Side-chain substitutions in a nanobody against a TerB family protein

The surface this nanobody covers, on a TerB family tellurite resistance protein from Bacteroidales, combines loops rich in charged and polar residues with a partly hydrophobic helical patch. The structures and binding effects described here may be plausible, but all are computed, not measured.

Target sequence: MKVNLNDYFKDFDGQPLRINNEPQIVGHIVAQCLFNGTSIRPSGNQQTDTDKKLRAYRLCMQIMDAEGEIDITAEDAVLIKEAVSGLTPGCYSQVVKLIER

Starting nanobody: EVQVVESGGGLVQPGGSLRLSCAASGFTSPFRDRLLAWYRQAPGNQHERVAIISSGGNADYRDSVKGRFTISRDNAKNTGYLQMNSLKSEDTAVYYCATPRGLRGGLRPDDLYWGQGTQVTVSS

In silico complex, binder last:
Amino acid sequence: MKVNLNDYFKDFDGQPLRINNEPQIVGHIVAQCLFNGTSIRPSGNQQTDTDKKLRAYRLCMQIMDAEGEIDITAEDAVLIKEAVSGLTPGCYSQVVKLIER
Amino acid sequence: EVQVVESGGGLVQPGGSLRLSCAASGFTSPFRDRLLAWYRQAPGNQHERVAIISSGGNADYRDSVKGRFTISRDNAKNTGYLQMNSLKSEDTAVYYCATPRGLRGGLRPDDLYWGQGTQVTVSS
């Protein structure tokens, strides 16, 4: 599936969400969530969890190096939703809308 | 080959208006998918971002130009614009169109494709 993450998160009023006076780019935040993995839940199987870390890192790099649309698998989309599950309801839903448009 | 070319600069009196254009070509990604930004640099100063527009058309502005400048894009023409109204002497600078190479490092100068710049001079 093709997704474009070169947009801003919107705040409650529909304006670009600013943190430290900088607008927050969706793809940049998604990539950080994949890299840090704090919301990615372990399965309890060591091999599966190790493979999942490598997938998250490769997907992070793909997003960070993208100049436009990226082509992701259904498995990638599930991993992104898991990685961003710790965001606010507004930011999480905005990521899901860009992935599932 | 990647090309970013600005045009529309010139000399204008305070209170006047200019419209800058940014023609972008040679990218592997479609123009409509890209972030597009306008920067400016006055002599002795660092580059400062003036406006940026997302692929979805969401614009963000430096506080000093908000309400006076409008960034826009025409995706059919692969062209971005900066409409500058109510110009002041402090707006005098070389204006650059820029677009990110990717999302690495955010919007740092080393991570952008830059044009050559167009001079805007606001003077009586």

Numbering is sequential along each chain, not by an antibody scheme. Of the binder's three binding loops, CDR1 meets target Asn4, Asn6 and Glu67. CDR2 runs past target Asp7 and Tyr8 to Arg18, and CDR3 covers target Ile25, Gly27, Met64 and Asp65. Each design is made from the best design so far and compared with it, and its substitutions carry forward only if it takes over.

Design 1 makes the CDR2 substitution S54V, which is expected to reduce affinity. Binder Ser54 lies against target Asp7 and Tyr8 and hydrogen-bonds to the aspartate. Valine has no hydroxyl for that bond, which may matter, but the model cannot place this design reliably.

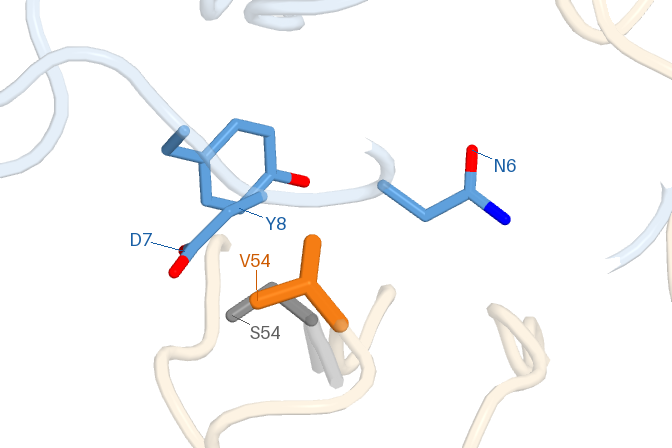
S54V, with the old side chain in gray, the new one in orange, and target Asn6, Asp7 and Tyr8 in blue. The close-ups each come from a single predicted structure, whose polar contacts are dashed; the discussion ignores those that don't recur across predictions.

Design 2 combines S54D with L103I and G106Y in CDR3. It outperforms the start in silico and becomes the best design so far. Binder Asp54, despite the like charge of nearby target Asp7, forms a salt bridge with target Lys10 and a hydrogen bond to the target's Tyr8 backbone. Binder Ile103 extends the leucine's packing to target His28 and Ile63. Where glycine offered almost nothing, binder Tyr106 rests on target Tyr8, Pro23 and Ile25. Charge pairing and added burial could both contribute.

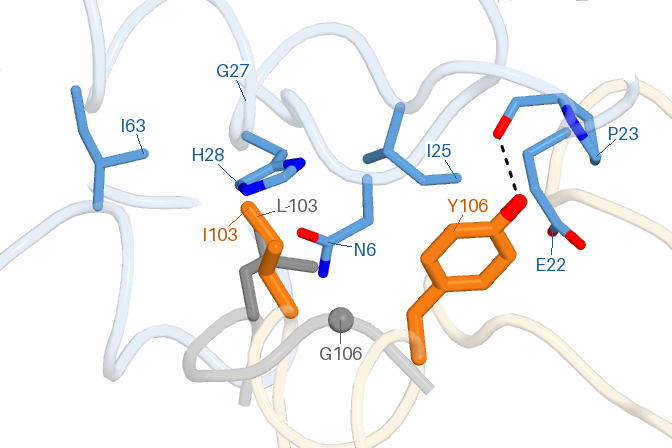
L103I and G106Y near target Pro23, Ile25, His28 and Ile63.

Design 3, D33P in CDR1, is less likely to bind, by the model. Proline removes a negative charge near target Glu69, but it has no backbone NH, and the backbone hydrogen bond to target Asn4 disappears. Binder Ser29 and Arg34 also lose polar contacts with target Glu67, suggesting a disturbed loop.

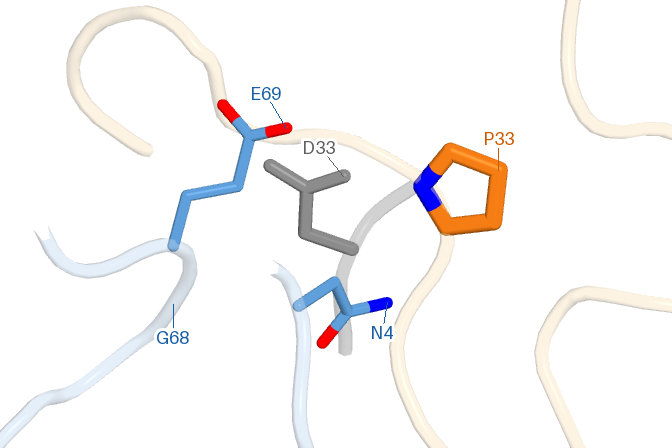
D33P beside target Asn4, Gly68 and Glu69.

Design 4 pairs R32S in CDR1 with N58S in CDR2. The pair is expected to help and is kept. Binder position 32 has no lasting target contact in either form, and serine at 58 leans on target Lys10 as asparagine did. The contacts do not explain the gain.

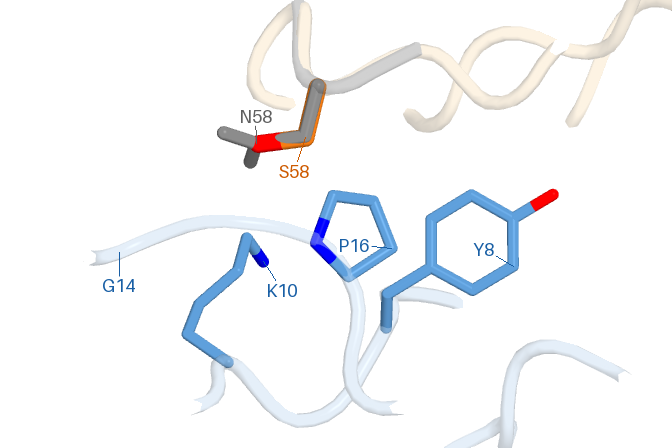
N58S near target Tyr8, Lys10 and Pro16.

Design 5, L107F in CDR3, leaves predicted affinity about the same and is not adopted. Both side chains rest against target His28, so the ring finds no new partner. Elsewhere, binder framework residue Asp63 loses its salt bridge to target Arg18.

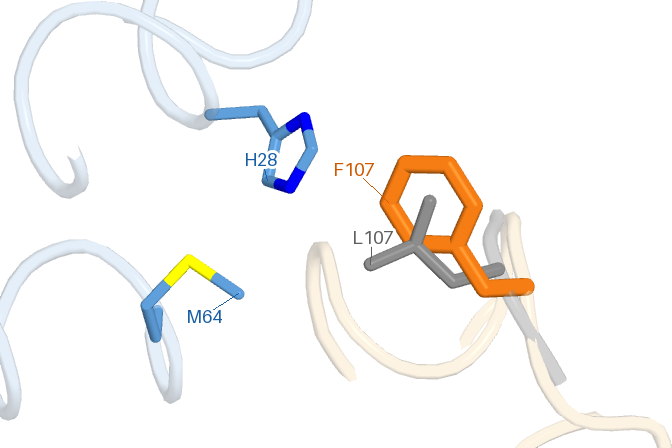
L107F with target His28 and Met64.

Design 6 brings together D54G and S55A in CDR2 and R101Q in CDR3, and it underperforms in silico. Binder Gly54 gives up the salt bridge to target Lys10, while Ala55 lacks the hydroxyl that bonded to target Asn4 and Asp7. Binder position 101 only grazes the target either way. The CDR2 losses are a plausible cause, though not isolated here.

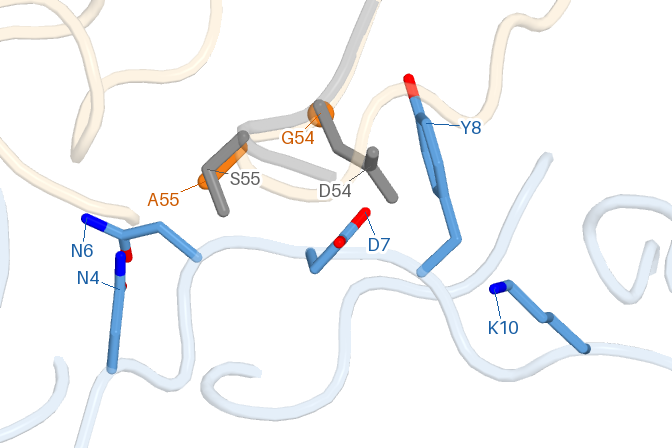
D54G and S55A alongside target Asn4, Asp7, Tyr8 and Lys10.

Design 7 changes CDR2 with I52D, S55R and S58I, which together are expected to reduce affinity sharply. Binder Asp52 gains a hydrogen bond to target Tyr8, Arg55 a salt bridge to target Asp7, and Ile58 contact with target Pro16. However, CDR1 loses polar links to target Glu67 and packing against target Ile25. The local gains may come at the expense of the overall fit.

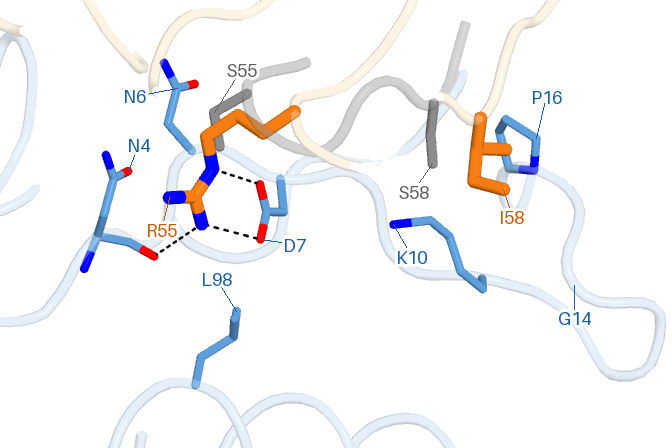
S55R and S58I near target Asn4, Asp7, Lys10 and Pro16.

Design 8 carries I52M, S58D and D60V, also in CDR2, and the set is expected to hurt. Binder Met52 stays against target Tyr8, and Asp58 pairs with target Lys10. Valine cannot replace the salt bridge from binder Asp60 to target Arg18, and the bridge from binder Asp63 goes too. Losing the arginine's partners may outweigh the new pairing.

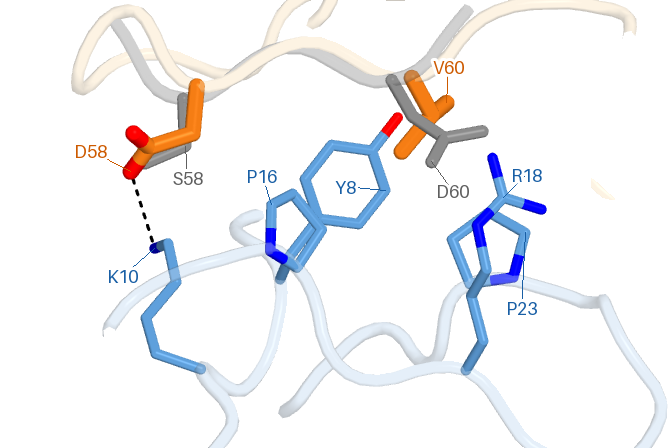
D60V and S58D with target Lys10, Pro16, Arg18 and Pro23.

Design 9, with R101E and I103R in CDR3, is less likely to bind, by the model. Binder Arg103 adds hydrogen bonds to target Asn6 and the Ile63 backbone but loses the isoleucine's packing against target Ile25 and His28. Binder Glu101 only brushes target Glu67. A charge in the hydrophobic patch, or an acid beside an acidic loop, could be responsible.

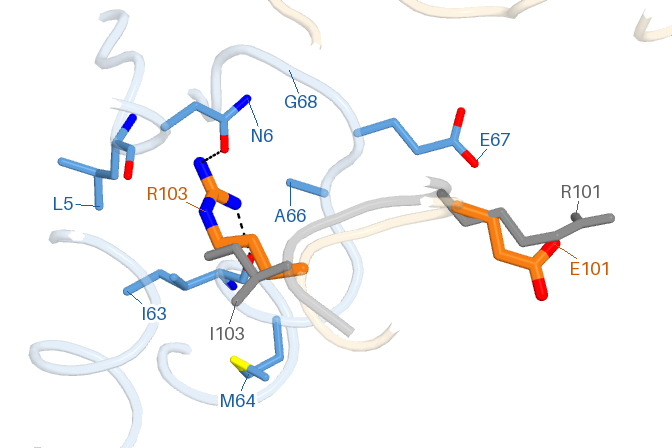
I103R and R101E near target Asn6, Ile63, Met64 and Glu67.

Design 10 introduces L112Y in CDR3. It is expected to enhance affinity and becomes the best design so far. Neither side chain makes sustained contact with the target, so the effect is presumably indirect. Binder Leu107 now meets target Glu22, and binder Ile103 moves its backbone hydrogen bond from target Met64 to Ala66, consistent with a resettled loop.

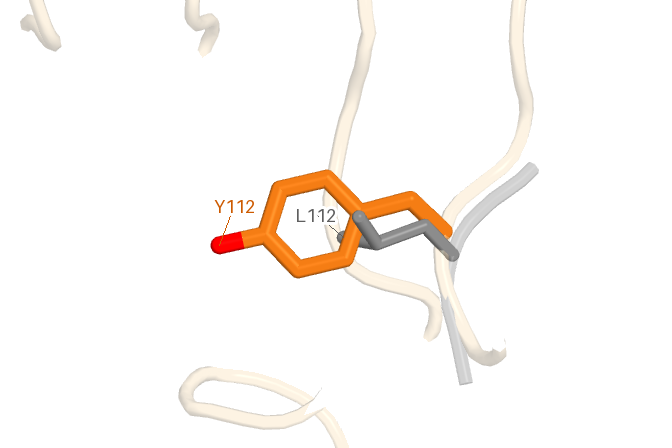
L112Y, with no target residue close enough to be drawn.

Design 11 makes L107F again, now with binder Tyr112 present. It outperforms design 10 in silico and is carried forward. The ring lies against target His28, whereas the leucine lay against target Glu22, and binder Ile103 recovers its contact with target Ile25 and its backbone bond to target Met64. The same substitution was neutral in design 5, so its value appears to depend on the rest of the loop.

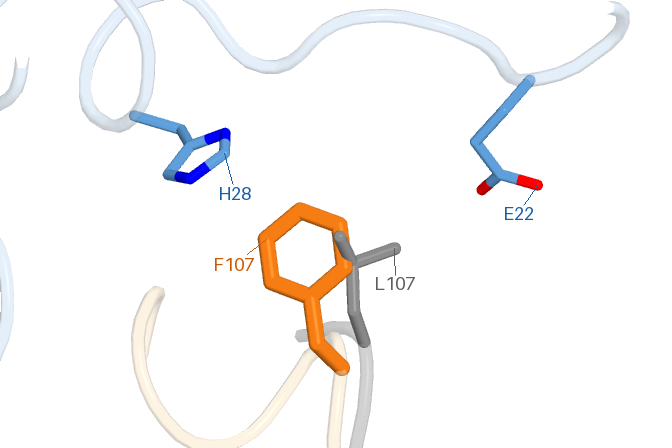
L107F with target Glu22 and His28.

Design 12 installs S58W, D60W and I103F, and by the model it is far less likely to bind. No reliable placement emerges, so the new contacts are unknown. The replaced residues fitted against target Lys10, Pro16, Arg18 and the helical patch. Crowding by large rings and removal of the acid facing target Arg18 are possible causes.

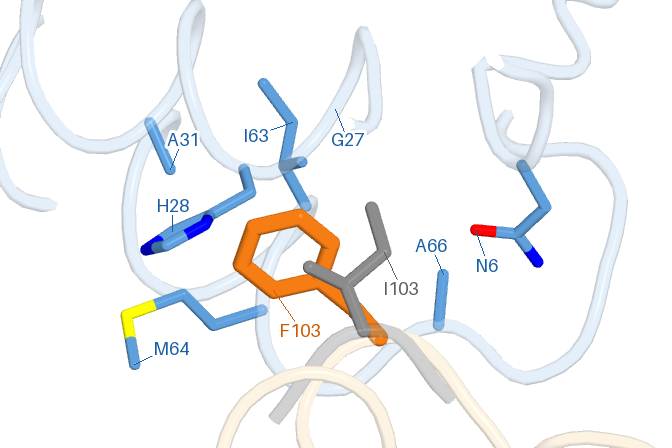
I103F near target Gly27, His28, Ile63 and Met64.

Design 13 joins Y61E in CDR2 to I103V and Y106L, and it underperforms badly in silico. Binder Glu61 keeps the backbone hydrogen bond to target Arg18. The shorter Val103 no longer reaches target Ile25 or Ile63, and binder Leu106 lacks the tyrosine's hydrogen bonds to target Tyr8 and Glu22. A sparser CDR3 interface probably contributes.

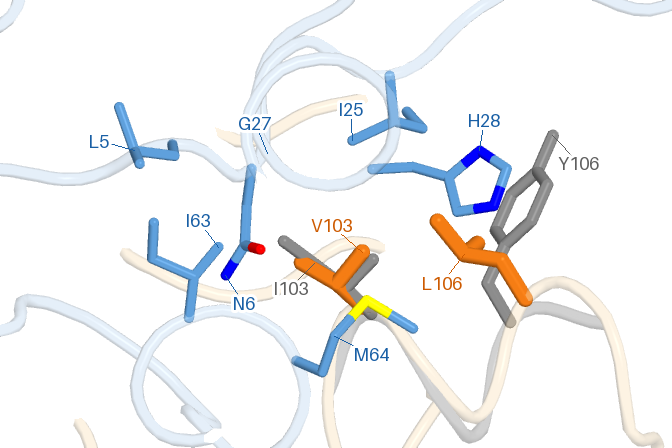
I103V and Y106L beside target Ile25, His28, Ile63 and Met64.

Design 14 places G102F and R104Y in CDR3, a combination expected to reduce affinity. Binder Phe102 gains contact with target Asp65 and Glu67, while Tyr104 keeps the backbone bond to target Met64 but loses the salt bridge to target Asp65. Binder Ile103 also lets go of target Met64. Aromatic rings may suit this acidic edge less well than a positive charge does.

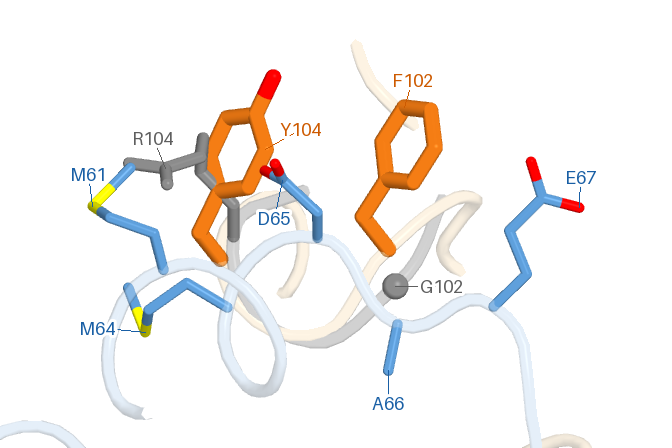
R104Y and G102F near target Met64, Asp65 and Glu67.

Design 15 makes D54G alone, which is expected to hurt greatly. Glycine hardly reaches the target, so the salt bridge to target Lys10 and the bond to the target's Tyr8 backbone vanish. Neighboring binder Ser55 also loses its hydrogen bonds to target Asp7. This suggests that the aspartate both holds the target and helps position its own loop.

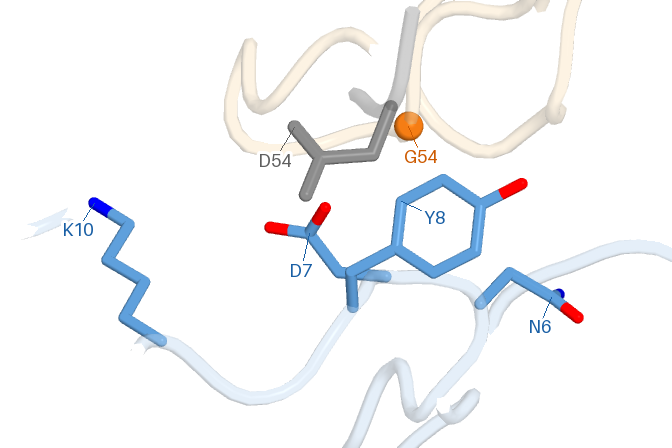
D54G with target Asn6, Asp7, Tyr8 and Lys10.

Design 16 reverses the charge at the same position with D54R, and predicted affinity falls steeply. The model finds no dependable arrangement of the complex. Arginine might seem a match for target Asp7, but it is bulky and would probably repel target Lys10, the aspartate's partner.

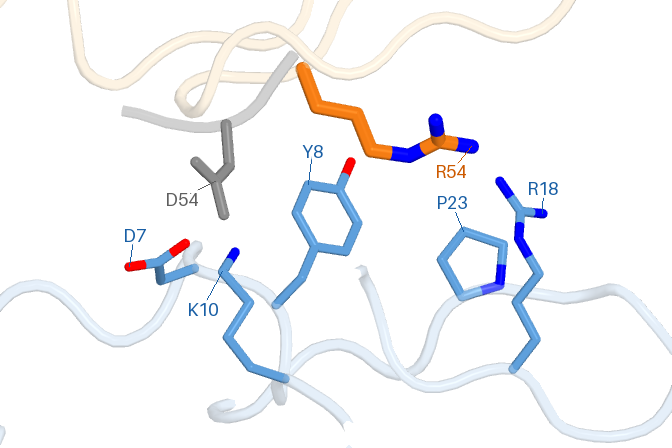
D54R near target Asp7, Tyr8 and Lys10.

Design 17, with S58D and A59L in CDR2, is much less likely to bind, by the model. Binder Asp58 trades the serine's packing for a salt bridge to target Lys10, and Leu59 only skims target Pro16. Binder Tyr61 and Asp63 both lose their links to target Arg18. As in design 8, a gain at the lysine comes with possibly costlier losses at the arginine.

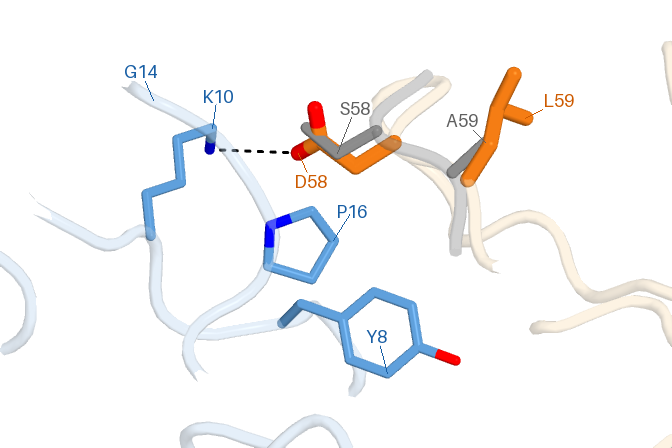
S58D and A59L beside target Lys10, Gly14 and Pro16.

Design 18 restores two starting residues through D54S and F107L, and it underperforms by a wide margin in silico. Binder Ser54 bonds to target Asp7 but has no salt bridge to target Lys10, and Leu107 shifts from target His28 to Glu22. Design 11 already favors phenylalanine at 107, and the larger loss here suggests that the serine costs something too.

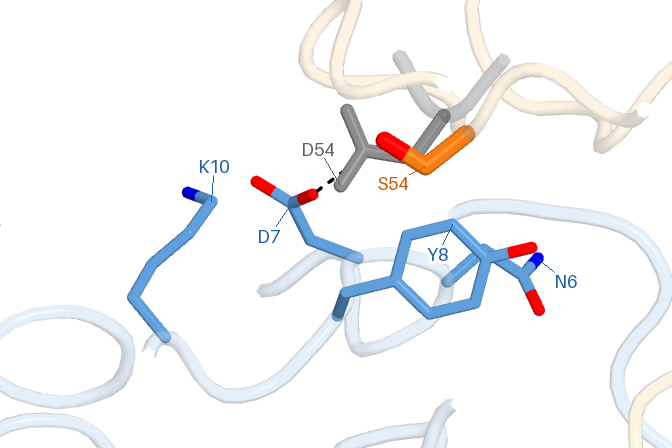
D54S with target Asn6, Asp7, Tyr8 and Lys10.

Design 19 combines G56R and D60E in CDR2 with Y106V, and is expected to reduce affinity greatly. Binder Arg56 gains a salt bridge to target Asp7, and Glu60 preserves the aspartate's contacts. Binder Val106 keeps target Ile25 but loses Tyr8 and Glu22. Salt bridges from binder Asp54 to target Lys10 and from binder Arg49 to target Glu22 also break. No single substitution can be assigned the blame.

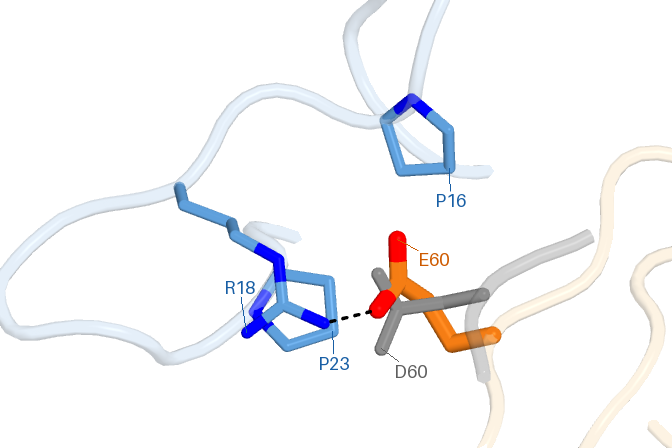
D60E near target Pro16, Arg18 and Pro23.

The best design overall is design 11, carrying R32S, S54D, N58S, L103I, G106Y, L107F and L112Y. It far outperforms the start in silico, and its interface is predicted with confidence.

Final nanobody: EVQVVESGGGLVQPGGSLRLSCAASGFTSPFSDRLLAWYRQAPGNQHERVAIIDSGGSADYRDSVKGRFTISRDNAKNTGYLQMNSLKSEDTAVYYCATPRGIRGYFRPDDYYWGQGTQVTVSS

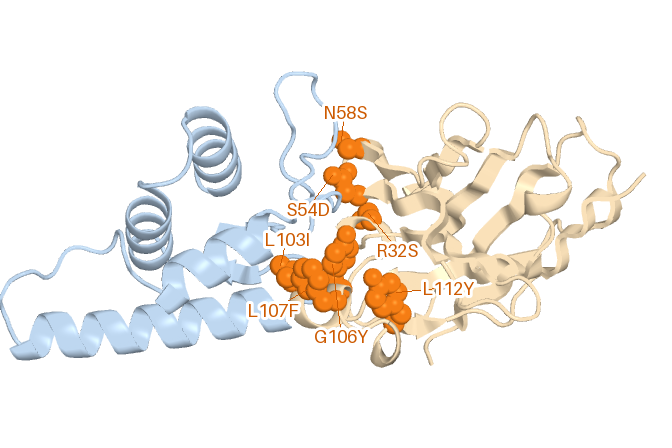
The whole final complex, with the target pale blue, the binder pale orange and the side chains that differ from the start as orange spheres.

Against this target, the predictions favor a CDR2 with well-placed acids and small polar neighbors. The clearest preference is for aspartate at binder position 54, facing target Lys10 and the Tyr8 backbone. Combined substitutions give softer support to serines at 55 and 58, and to acids at 60 and framework position 63 that pair with target Arg18.

In CDR3, the favored set is isoleucine at 103 on the patch around target Ile25 and Met64, arginine at 104 beside target Asp65, and tyrosine at 106, whose ring and hydroxyl engage target Tyr8, Glu22 and Ile25. Phenylalanine at 107, against target His28, is predicted to help once tyrosine occupies 112. In CDR1, the model prefers to keep binder Asp33 bonded through its backbone to target Asn4, and binder Ser29 and Arg34 on target Glu67.

The predictions argue against glycine, valine or arginine at 54 and proline at 33. They also disfavor combinations that shrink, enlarge or charge residue 103, or strip the ring from 106. Above all, they do not reward a new salt bridge that comes at the cost of established contacts elsewhere.